Tuning a minibinder against a bacterial acetyltransferase

The target was ribosomal-protein-alanine N-acetyltransferase from Bacillaceae: MKHIFGKMPTLETDRTLLRPIDHHDAEDMFEYASKHEVADQVTWPVHQTIEDTHQFIDIVLDRYQYGKVAPWGIYHKQDKKIIGTADFVWWNSDHSVAEIGYVLSPEYWGQGIVPEVVKTIVDFGFNEMNLVRIQAKCFDHNPNSERVMQKVGMEYEGLMKKRYYVKGEYKTIKIYAIVK

The starting design was a 66-residue minibinder: MESSKAHKLLLYLHYQARFFDGGETEDSKDPREKAQAIIRYVEEHPEEFTDEEADELKRSFDSLFG

Backbone model:
Amino acid sequence: MKHIFGKMPTLETDRTLLRPIDHHDAEDMFEYASKHEVADQVTWPVHQTIEDTHQFIDIVLDRYQYGKVAPWGIYHKQDKKIIGTADFVWWNSDHSVAEIGYVLSPEYWGQGIVPEVVKTIVDFGFNEMNLVRIQAKCFDHNPNSERVMQKVGMEYEGLMKKRYYVKGEYKTIKIYAIVK
Amino acid sequence: MESSKAHKLLLYLHYQARFFDGGETEDSKDPREKAQAIIRYVEEHPEEFTDEEADELKRSFDSLFG
Repeated sequence: MKHIFGKMPTLETDRTLLRPIDHHDAEDMFEYASKHEVADQVTWPVHQTIEDTHQFIDIVLDRYQYGKVAPWGIYHKQDKKIIGTADFVWWNSDHSVAEIGYVLSPEYWGQGIVPEVVKTIVDFGFNEMNLVRIQAKCFDHNPNSERVMQKVGMEYEGLMKKRYYVKGEYKTIKIYAIVK
Repeated sequence: MESSKAHKLLLYLHYQARFFDGGETEDSKDPREKAQAIIRYVEEHPEEFTDEEADELKRSFDSLFG
């Protein structure tokens, strides 16, 4: 049952609004997506031009149109700009399981924003989507992402050696989960 | 300056892979099909890609969607 995302819900945290993105957000998003510092933490290659960012936004708008899980923009209320994305990357409603992902502008790292956002998404997943399990993955060389998972109460479940061919090499993945 | 065609396709491939749950749900069939279309395009247009670009796209698809 996926009608919860028939209209992408807006969520609010202390400092952020989790809202739908559109092409007006492209410049804010390109700012962080064009940094190698950010791309090294995710599977997707760095955005080289703003058209690469518009391509991503097109994919997201398509998913909104069909009521599929899709990224929220992380809108920073005080600075009035998009500073990242967070999402359920997939949702298996038959088994009440989902996986989350996120990315944040380096200008906002170290301020506790990702744990704040992720906690809100996890609460939404348990309370509104009736999930019993929410998982997240990170590269084994990404201690900051791993620390976020720990801060929101996720527990380590294992290591998937050489799981993905990403940016010219096979990456090892850690998996964390929080179970209701 | 414009991103190469290979770079644009690689971006698309990785974004579709985010939504792929290993084929467990109907929602993940569409991302796999869109990604497969990229590989068919690369195979049908070998003159548009270097051997290294085509290999990267094919290996990425196999890893992400295999």

The binder's first helix lay across the target's T43 to Q48 loop and the helix bearing D52, Q55, F56 and I59. The following binder loop reached target W90 and N92, the second helix faced charged residues, and the third met the target strand at R163 to Y165.

All structures and substitution effects here were computed, not measured. Each mutant was built on the incumbent, the best design so far, and compared with it.

Carrying L to W at position 10, the complex appeared less stable than the starting model. In the first helix, leucine rested on target P45. Tryptophan kept that contact and added target K167, so the contacts did not explain the decline. Leucine stayed.

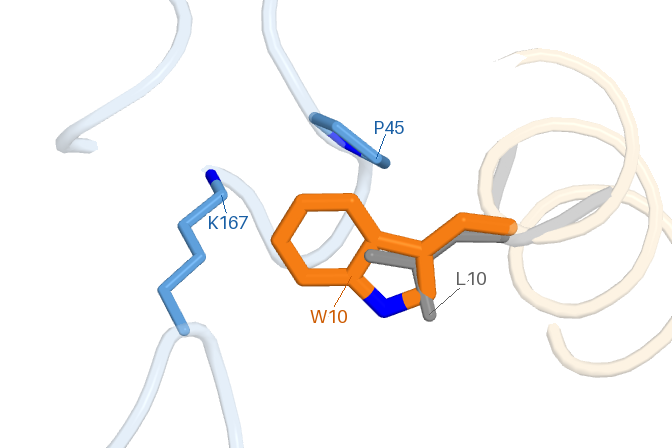
L to W at position 10, with the old side chain gray, the new one orange and target P45 and K167 blue. These views use one predicted model apiece and draw its polar contacts as dashes; the text counts only contacts that most of the models share.

With K to E at position 8, the predicted grip was looser. Both residues hydrogen-bonded to target Q55 through the backbone. The reversed charge may have been unwelcome near the target's acidic D52, and the mutant was dropped.

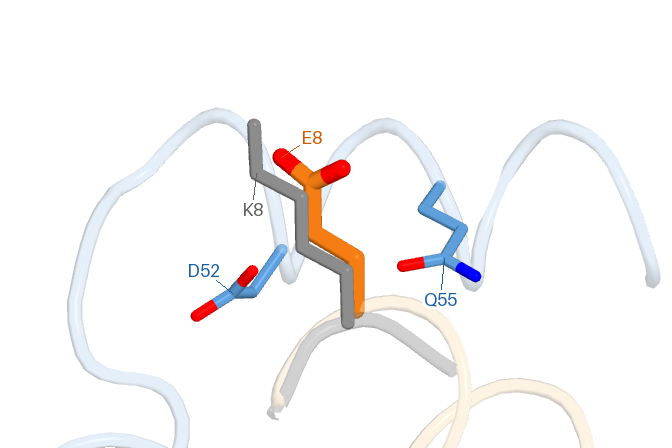
K to E at position 8, beside target D52 and Q55.

The model estimated that L to H at position 11 diminished binding. Histidine retained leucine's packing against target P45, H47 and D52, adding hydrogen bonds to the backbone of P45 and V46. These perhaps failed to repay the cost of burying a polar ring. Leucine remained.

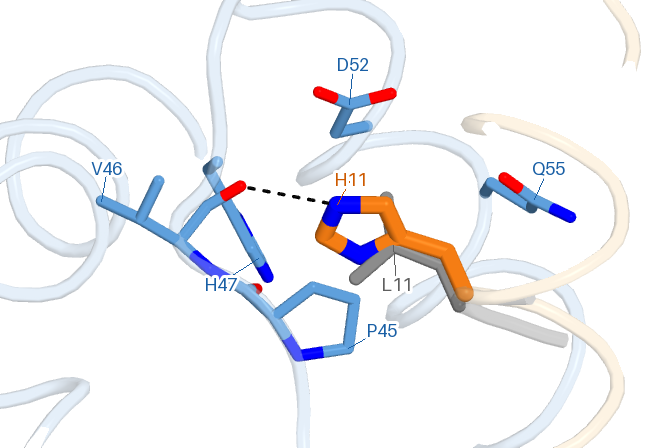
L to H at position 11, among target P45, V46, H47 and D52.

With Y to W at position 12, the modelled complex looked less stable. Tyrosine leaned on target I59, and tryptophan reached Q55 as well. The broader contact offered no clear reason for the loss, and the incumbent stood.

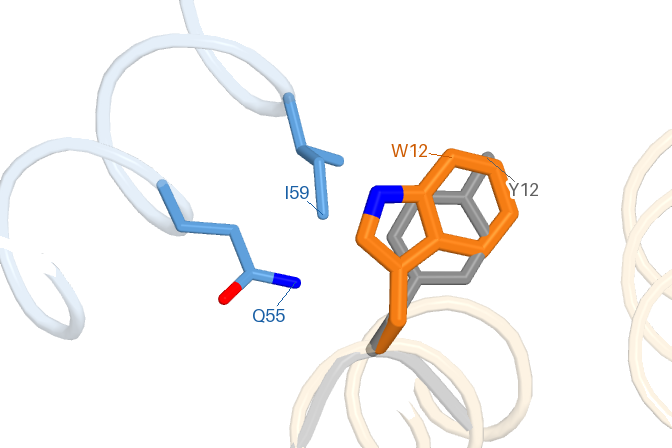
Y to W at position 12, near target Q55 and I59.

Pairing K to I at position 8 with Q to R at position 16 loosened the predicted grip. Isoleucine only grazed target D52 and Q55, and the backbone hydrogen bond to Q55 vanished, although binder Y12 gained packing there. Position 16 hardly reached target I59 either way. Neither substitution could be blamed alone, and both were discarded.

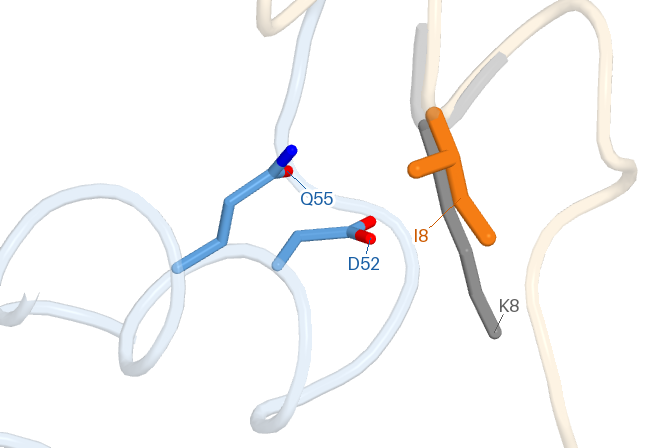
K to I at position 8, beside target D52 and Q55.

Together, H to Q at position 14 and P to Q at position 31 were estimated to boost binding. Binder Q14 preserved the packing on target T43, W44 and P45, but hydrogen-bonded to the T43 side chain instead of its backbone. Position 31, in the second helix, remained peripheral. Binder H7 and E24 gained hydrogen bonds to target Q48 and N92 respectively, and binder F19 met target V89. The pair shared the credit and became the incumbent.

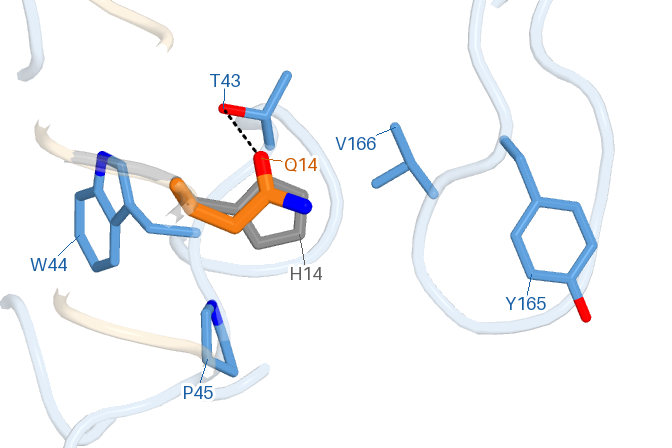
H to Q at position 14, with target T43, W44 and P45.

Carrying Y to W at position 12 on this new background, the computed complex again appeared less stable. Tryptophan still touched target I59, but binder Y15 lost its hold there, suggesting that the larger ring disturbed its neighbour. Tyrosine stayed.

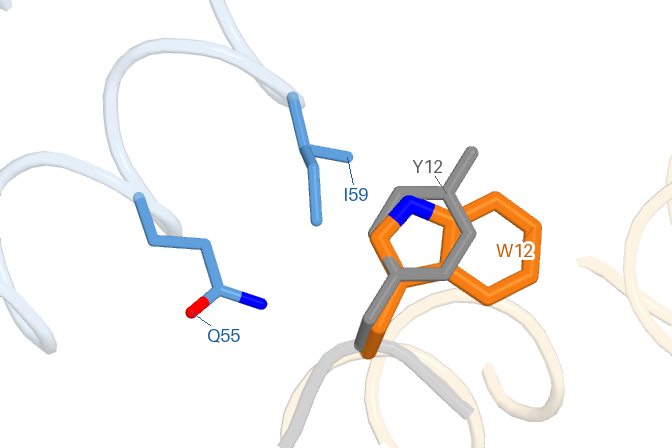
Y to W at position 12, with target Q55 and I59.

The mutant with S to N at position 63 had a looser predicted grip and was set aside. Both third-helix residues lay against target Y164 and Y165. Asparagine bonded to the backbone of target R163 but lost serine's hydrogen bond to the Y165 backbone, which may require a short side chain.

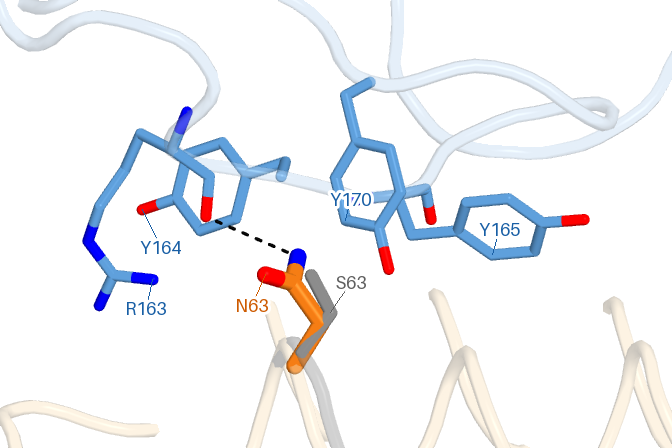
S to N at position 63, against target R163, Y164 and Y165.

By the model's estimate, D to E at position 21 improved binding. This loop residue continued to rest on target W90 and gained a hydrogen bond to N92. One extra methylene probably gave the same negative charge the reach it needed. Glutamate was carried forward.

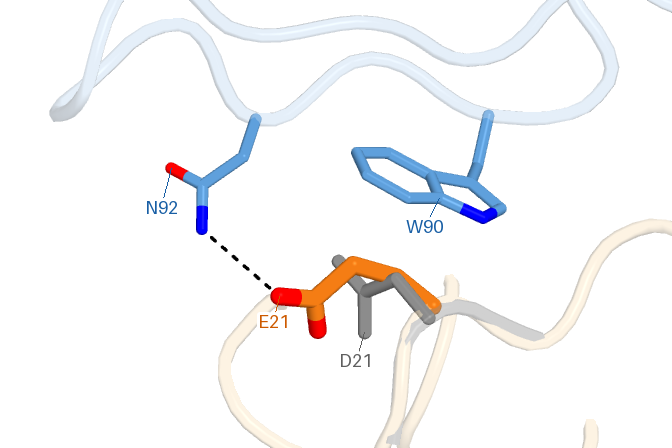
D to E at position 21, near target W90 and N92.

With D to S at position 27, the complex was predicted to be less stable. In the incumbent, this second-helix aspartate formed salt bridges with target R63 and K68. Neutral serine merely brushed R63, and binder T25 slipped off target N92. Lost charge pairing was the likely cost, and aspartate remained.

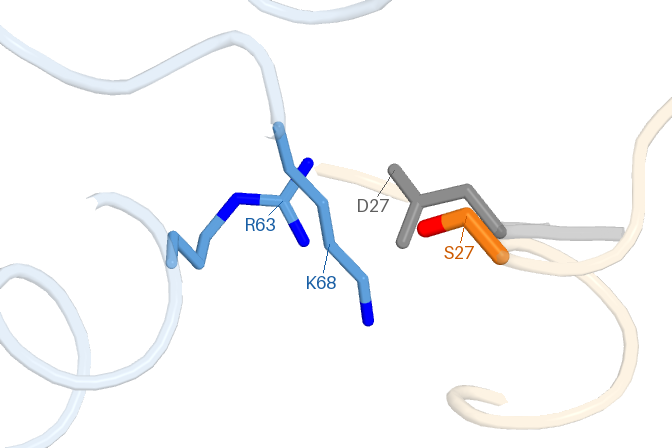
D to S at position 27, facing target R63 and K68.

Combining R to L at position 18 with F to Y at position 20 tightened the predicted grip. Arginine's salt bridge to target D87 disappeared, and its packing on V89 gave way to leucine's faint contact with T43 and V89. Either ring at position 20 only skimmed target W90. The contacts left the gain unexplained, but both substitutions entered the incumbent.

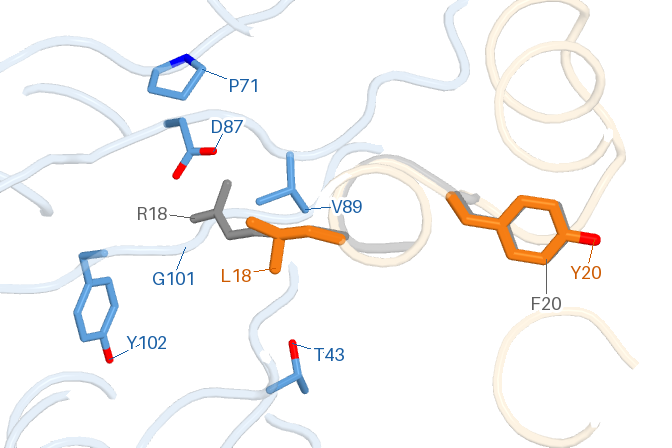
R to L at position 18 and F to Y at position 20, with target residues including T43, D87 and V89.

Y to N at position 15 was estimated to weaken binding. Tyrosine nestled against target W44, F56 and I59 and hydrogen-bonded to H47, whereas asparagine kept only I59. New contacts earlier in the binder apparently could not replace a ring filling that hydrophobic patch. Tyrosine was retained.

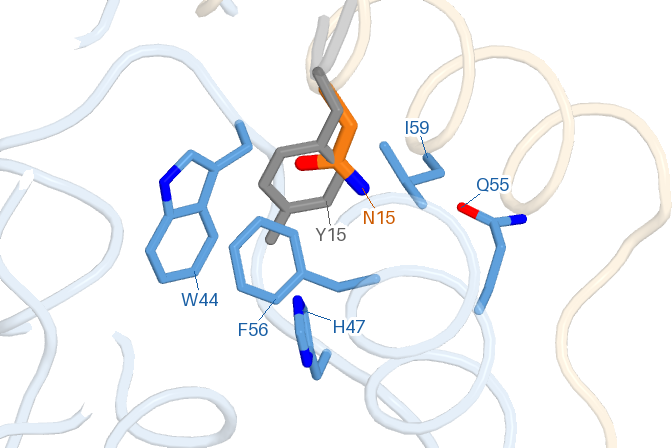
Y to N at position 15, among target W44, H47, F56 and I59.

Carrying Q to R at position 31, the modelled complex appeared more stable, and this mutant became the incumbent. The local chemistry did not explain it: glutamine had scarcely touched target R63 and K68, while arginine brought a like charge near both, and binder D30 lost its salt bridge to target K68. The benefit may have arisen elsewhere, as binder Q14 regained a lapsed hydrogen bond to target T43 and binder S60 bonded to the target's Y165 backbone.

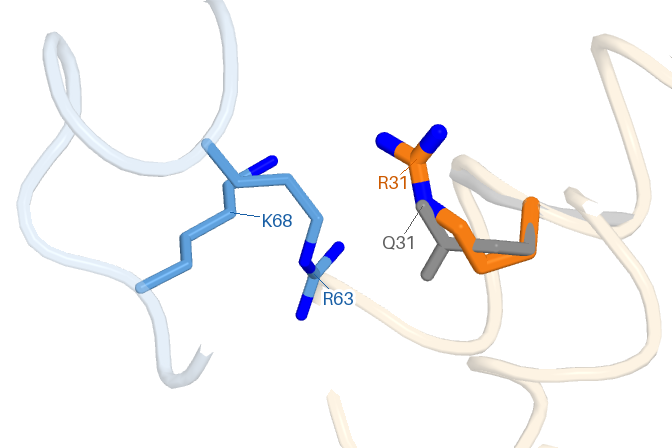
Q to R at position 31, near target R63 and K68.

With L to I at position 11, the predicted grip was no tighter or looser. Isoleucine kept the packing on target P45 and D52 and added Q55. Binder D30 recovered its salt bridge, while binder H7 and Q14 each lost a hydrogen bond. A similar hydrophobic residue seemed tolerable, but the incumbent kept leucine.

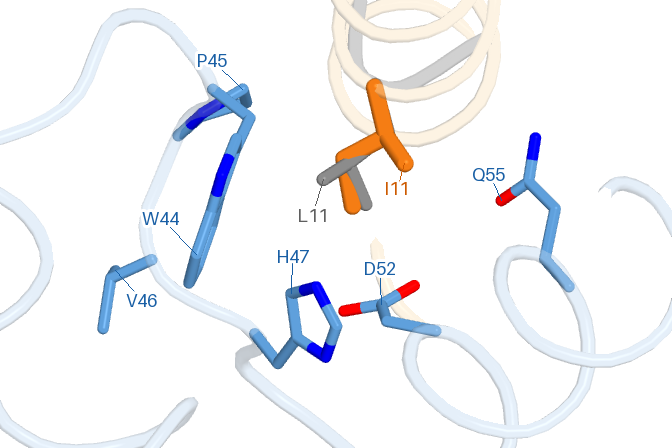
L to I at position 11, with target P45, D52 and Q55.

The model estimated that H to T at position 7 greatly diminished binding. Histidine lay against target P45 and Q48, hydrogen-bonding to Q48 and the V46 backbone. Threonine, probably too short, only grazed Q48. Binder Q14, F19 and E21 also lost contacts, although E21 found a salt bridge to target K137. Histidine stayed.

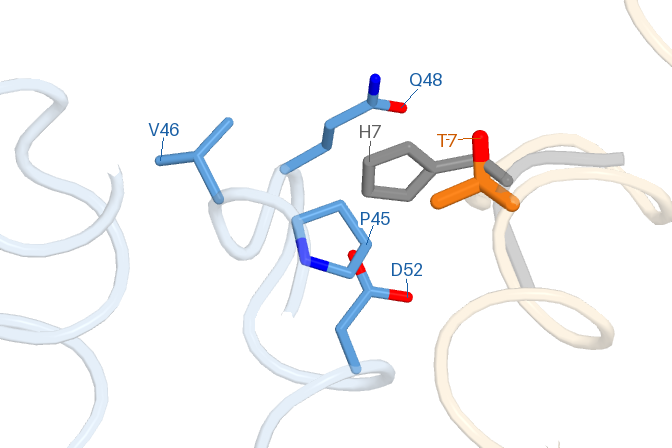
H to T at position 7, beside target P45, V46 and Q48.

With D to E at position 27, the computed complex appeared far less stable, and the mutant was rejected. Despite its matching charge, glutamate lost the salt bridges to target R63 and K68 and found no lasting partner. Binder L10, Y12 and Q14 shed contacts too, suggesting that side-chain length here influenced how the whole binder sat.

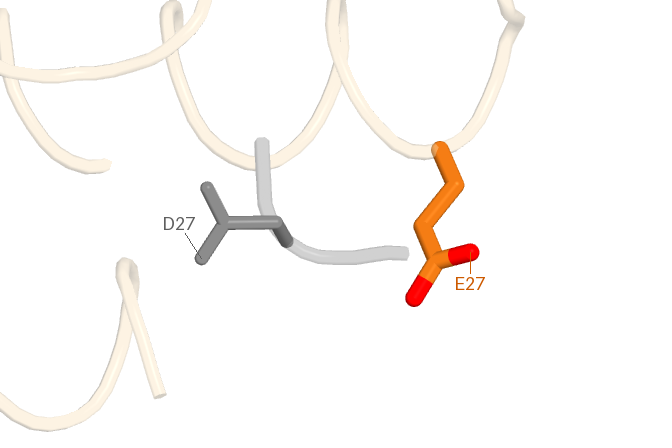
D to E at position 27, with the old binder laid onto the new pose and no target residue close enough to draw.

H to N at position 7 made the predicted grip far looser. The mutant could not be placed reliably on the target, leaving its contacts unknown. Asparagine can mimic some of histidine's hydrogen bonding, but perhaps not the ring's fit against target P45 and Q48. The incumbent held.

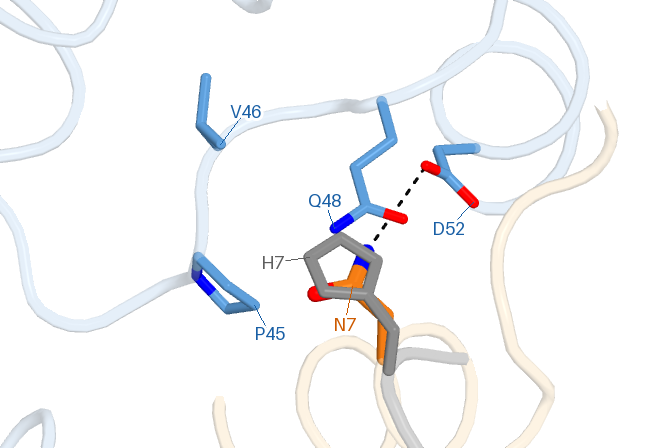
H to N at position 7, with target P45, V46 and Q48.

T to Y at position 25 was estimated to reduce binding sharply. Threonine had rested on target N92, while tyrosine made no stable contact. The bulky ring seemed to rearrange the loop: binder E21 left target W90 and N92 for K137 and Y164, and binder F19 lost target V89. Threonine remained.

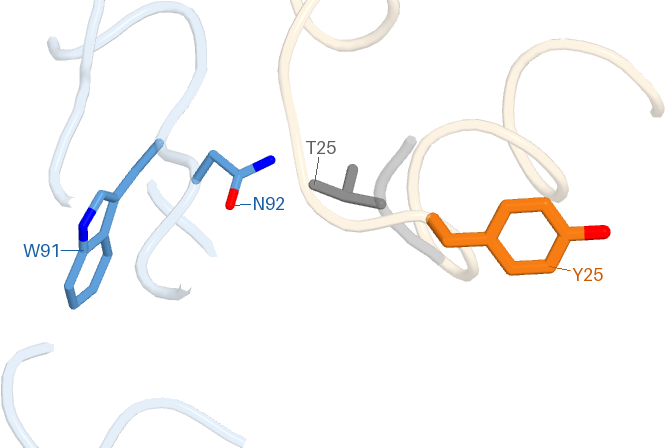
T to Y at position 25, near target W91 and N92.

The best design overall carried H to Q at position 14, R to L at position 18, F to Y at position 20, D to E at position 21 and P to R, by way of Q, at position 31. It was predicted to bind far better than the start, with a confidently modelled interface.

Its sequence was: MESSKAHKLLLYLQYQALFYEGGETEDSKDRREKAQAIIRYVEEHPEEFTDEEADELKRSFDSLFG

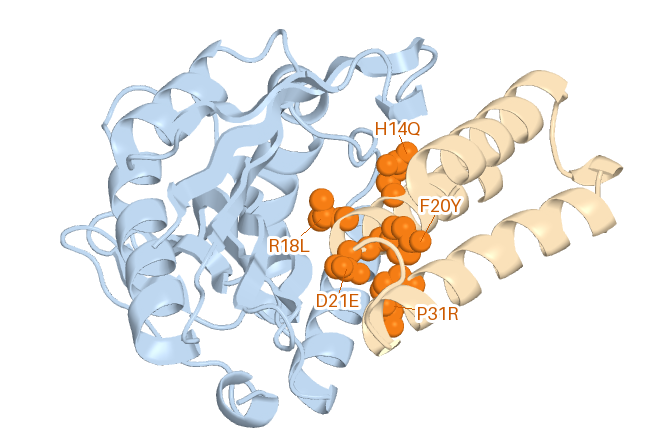
The final complex, with the target pale blue, the binder pale orange and side chains that differ from the start as orange spheres.

For this target, the predictions favored a first helix with histidine at position 7 to pack and hydrogen-bond along the target's P45 loop, leucine or isoleucine at 11, and tyrosine at 15 against target W44, F56 and I59. Farther along the binder, they favored glutamate at 21 and compact threonine at 25 beside target N92, aspartate specifically at 27 for target R63 and K68, and serine at 63 against the target's Y165 strand. Binder R31 helped for less obvious reasons, while Q14, L18 and Y20 were supported only as members of pairs.

The predictions disfavored tryptophan at binder positions 10 and 12, glutamate at 8, a polar ring at 11 and asparagine at 15 or 63. The largest computed losses came from shrinking the binder's H7, enlarging its T25 or lengthening its D27 by a single carbon.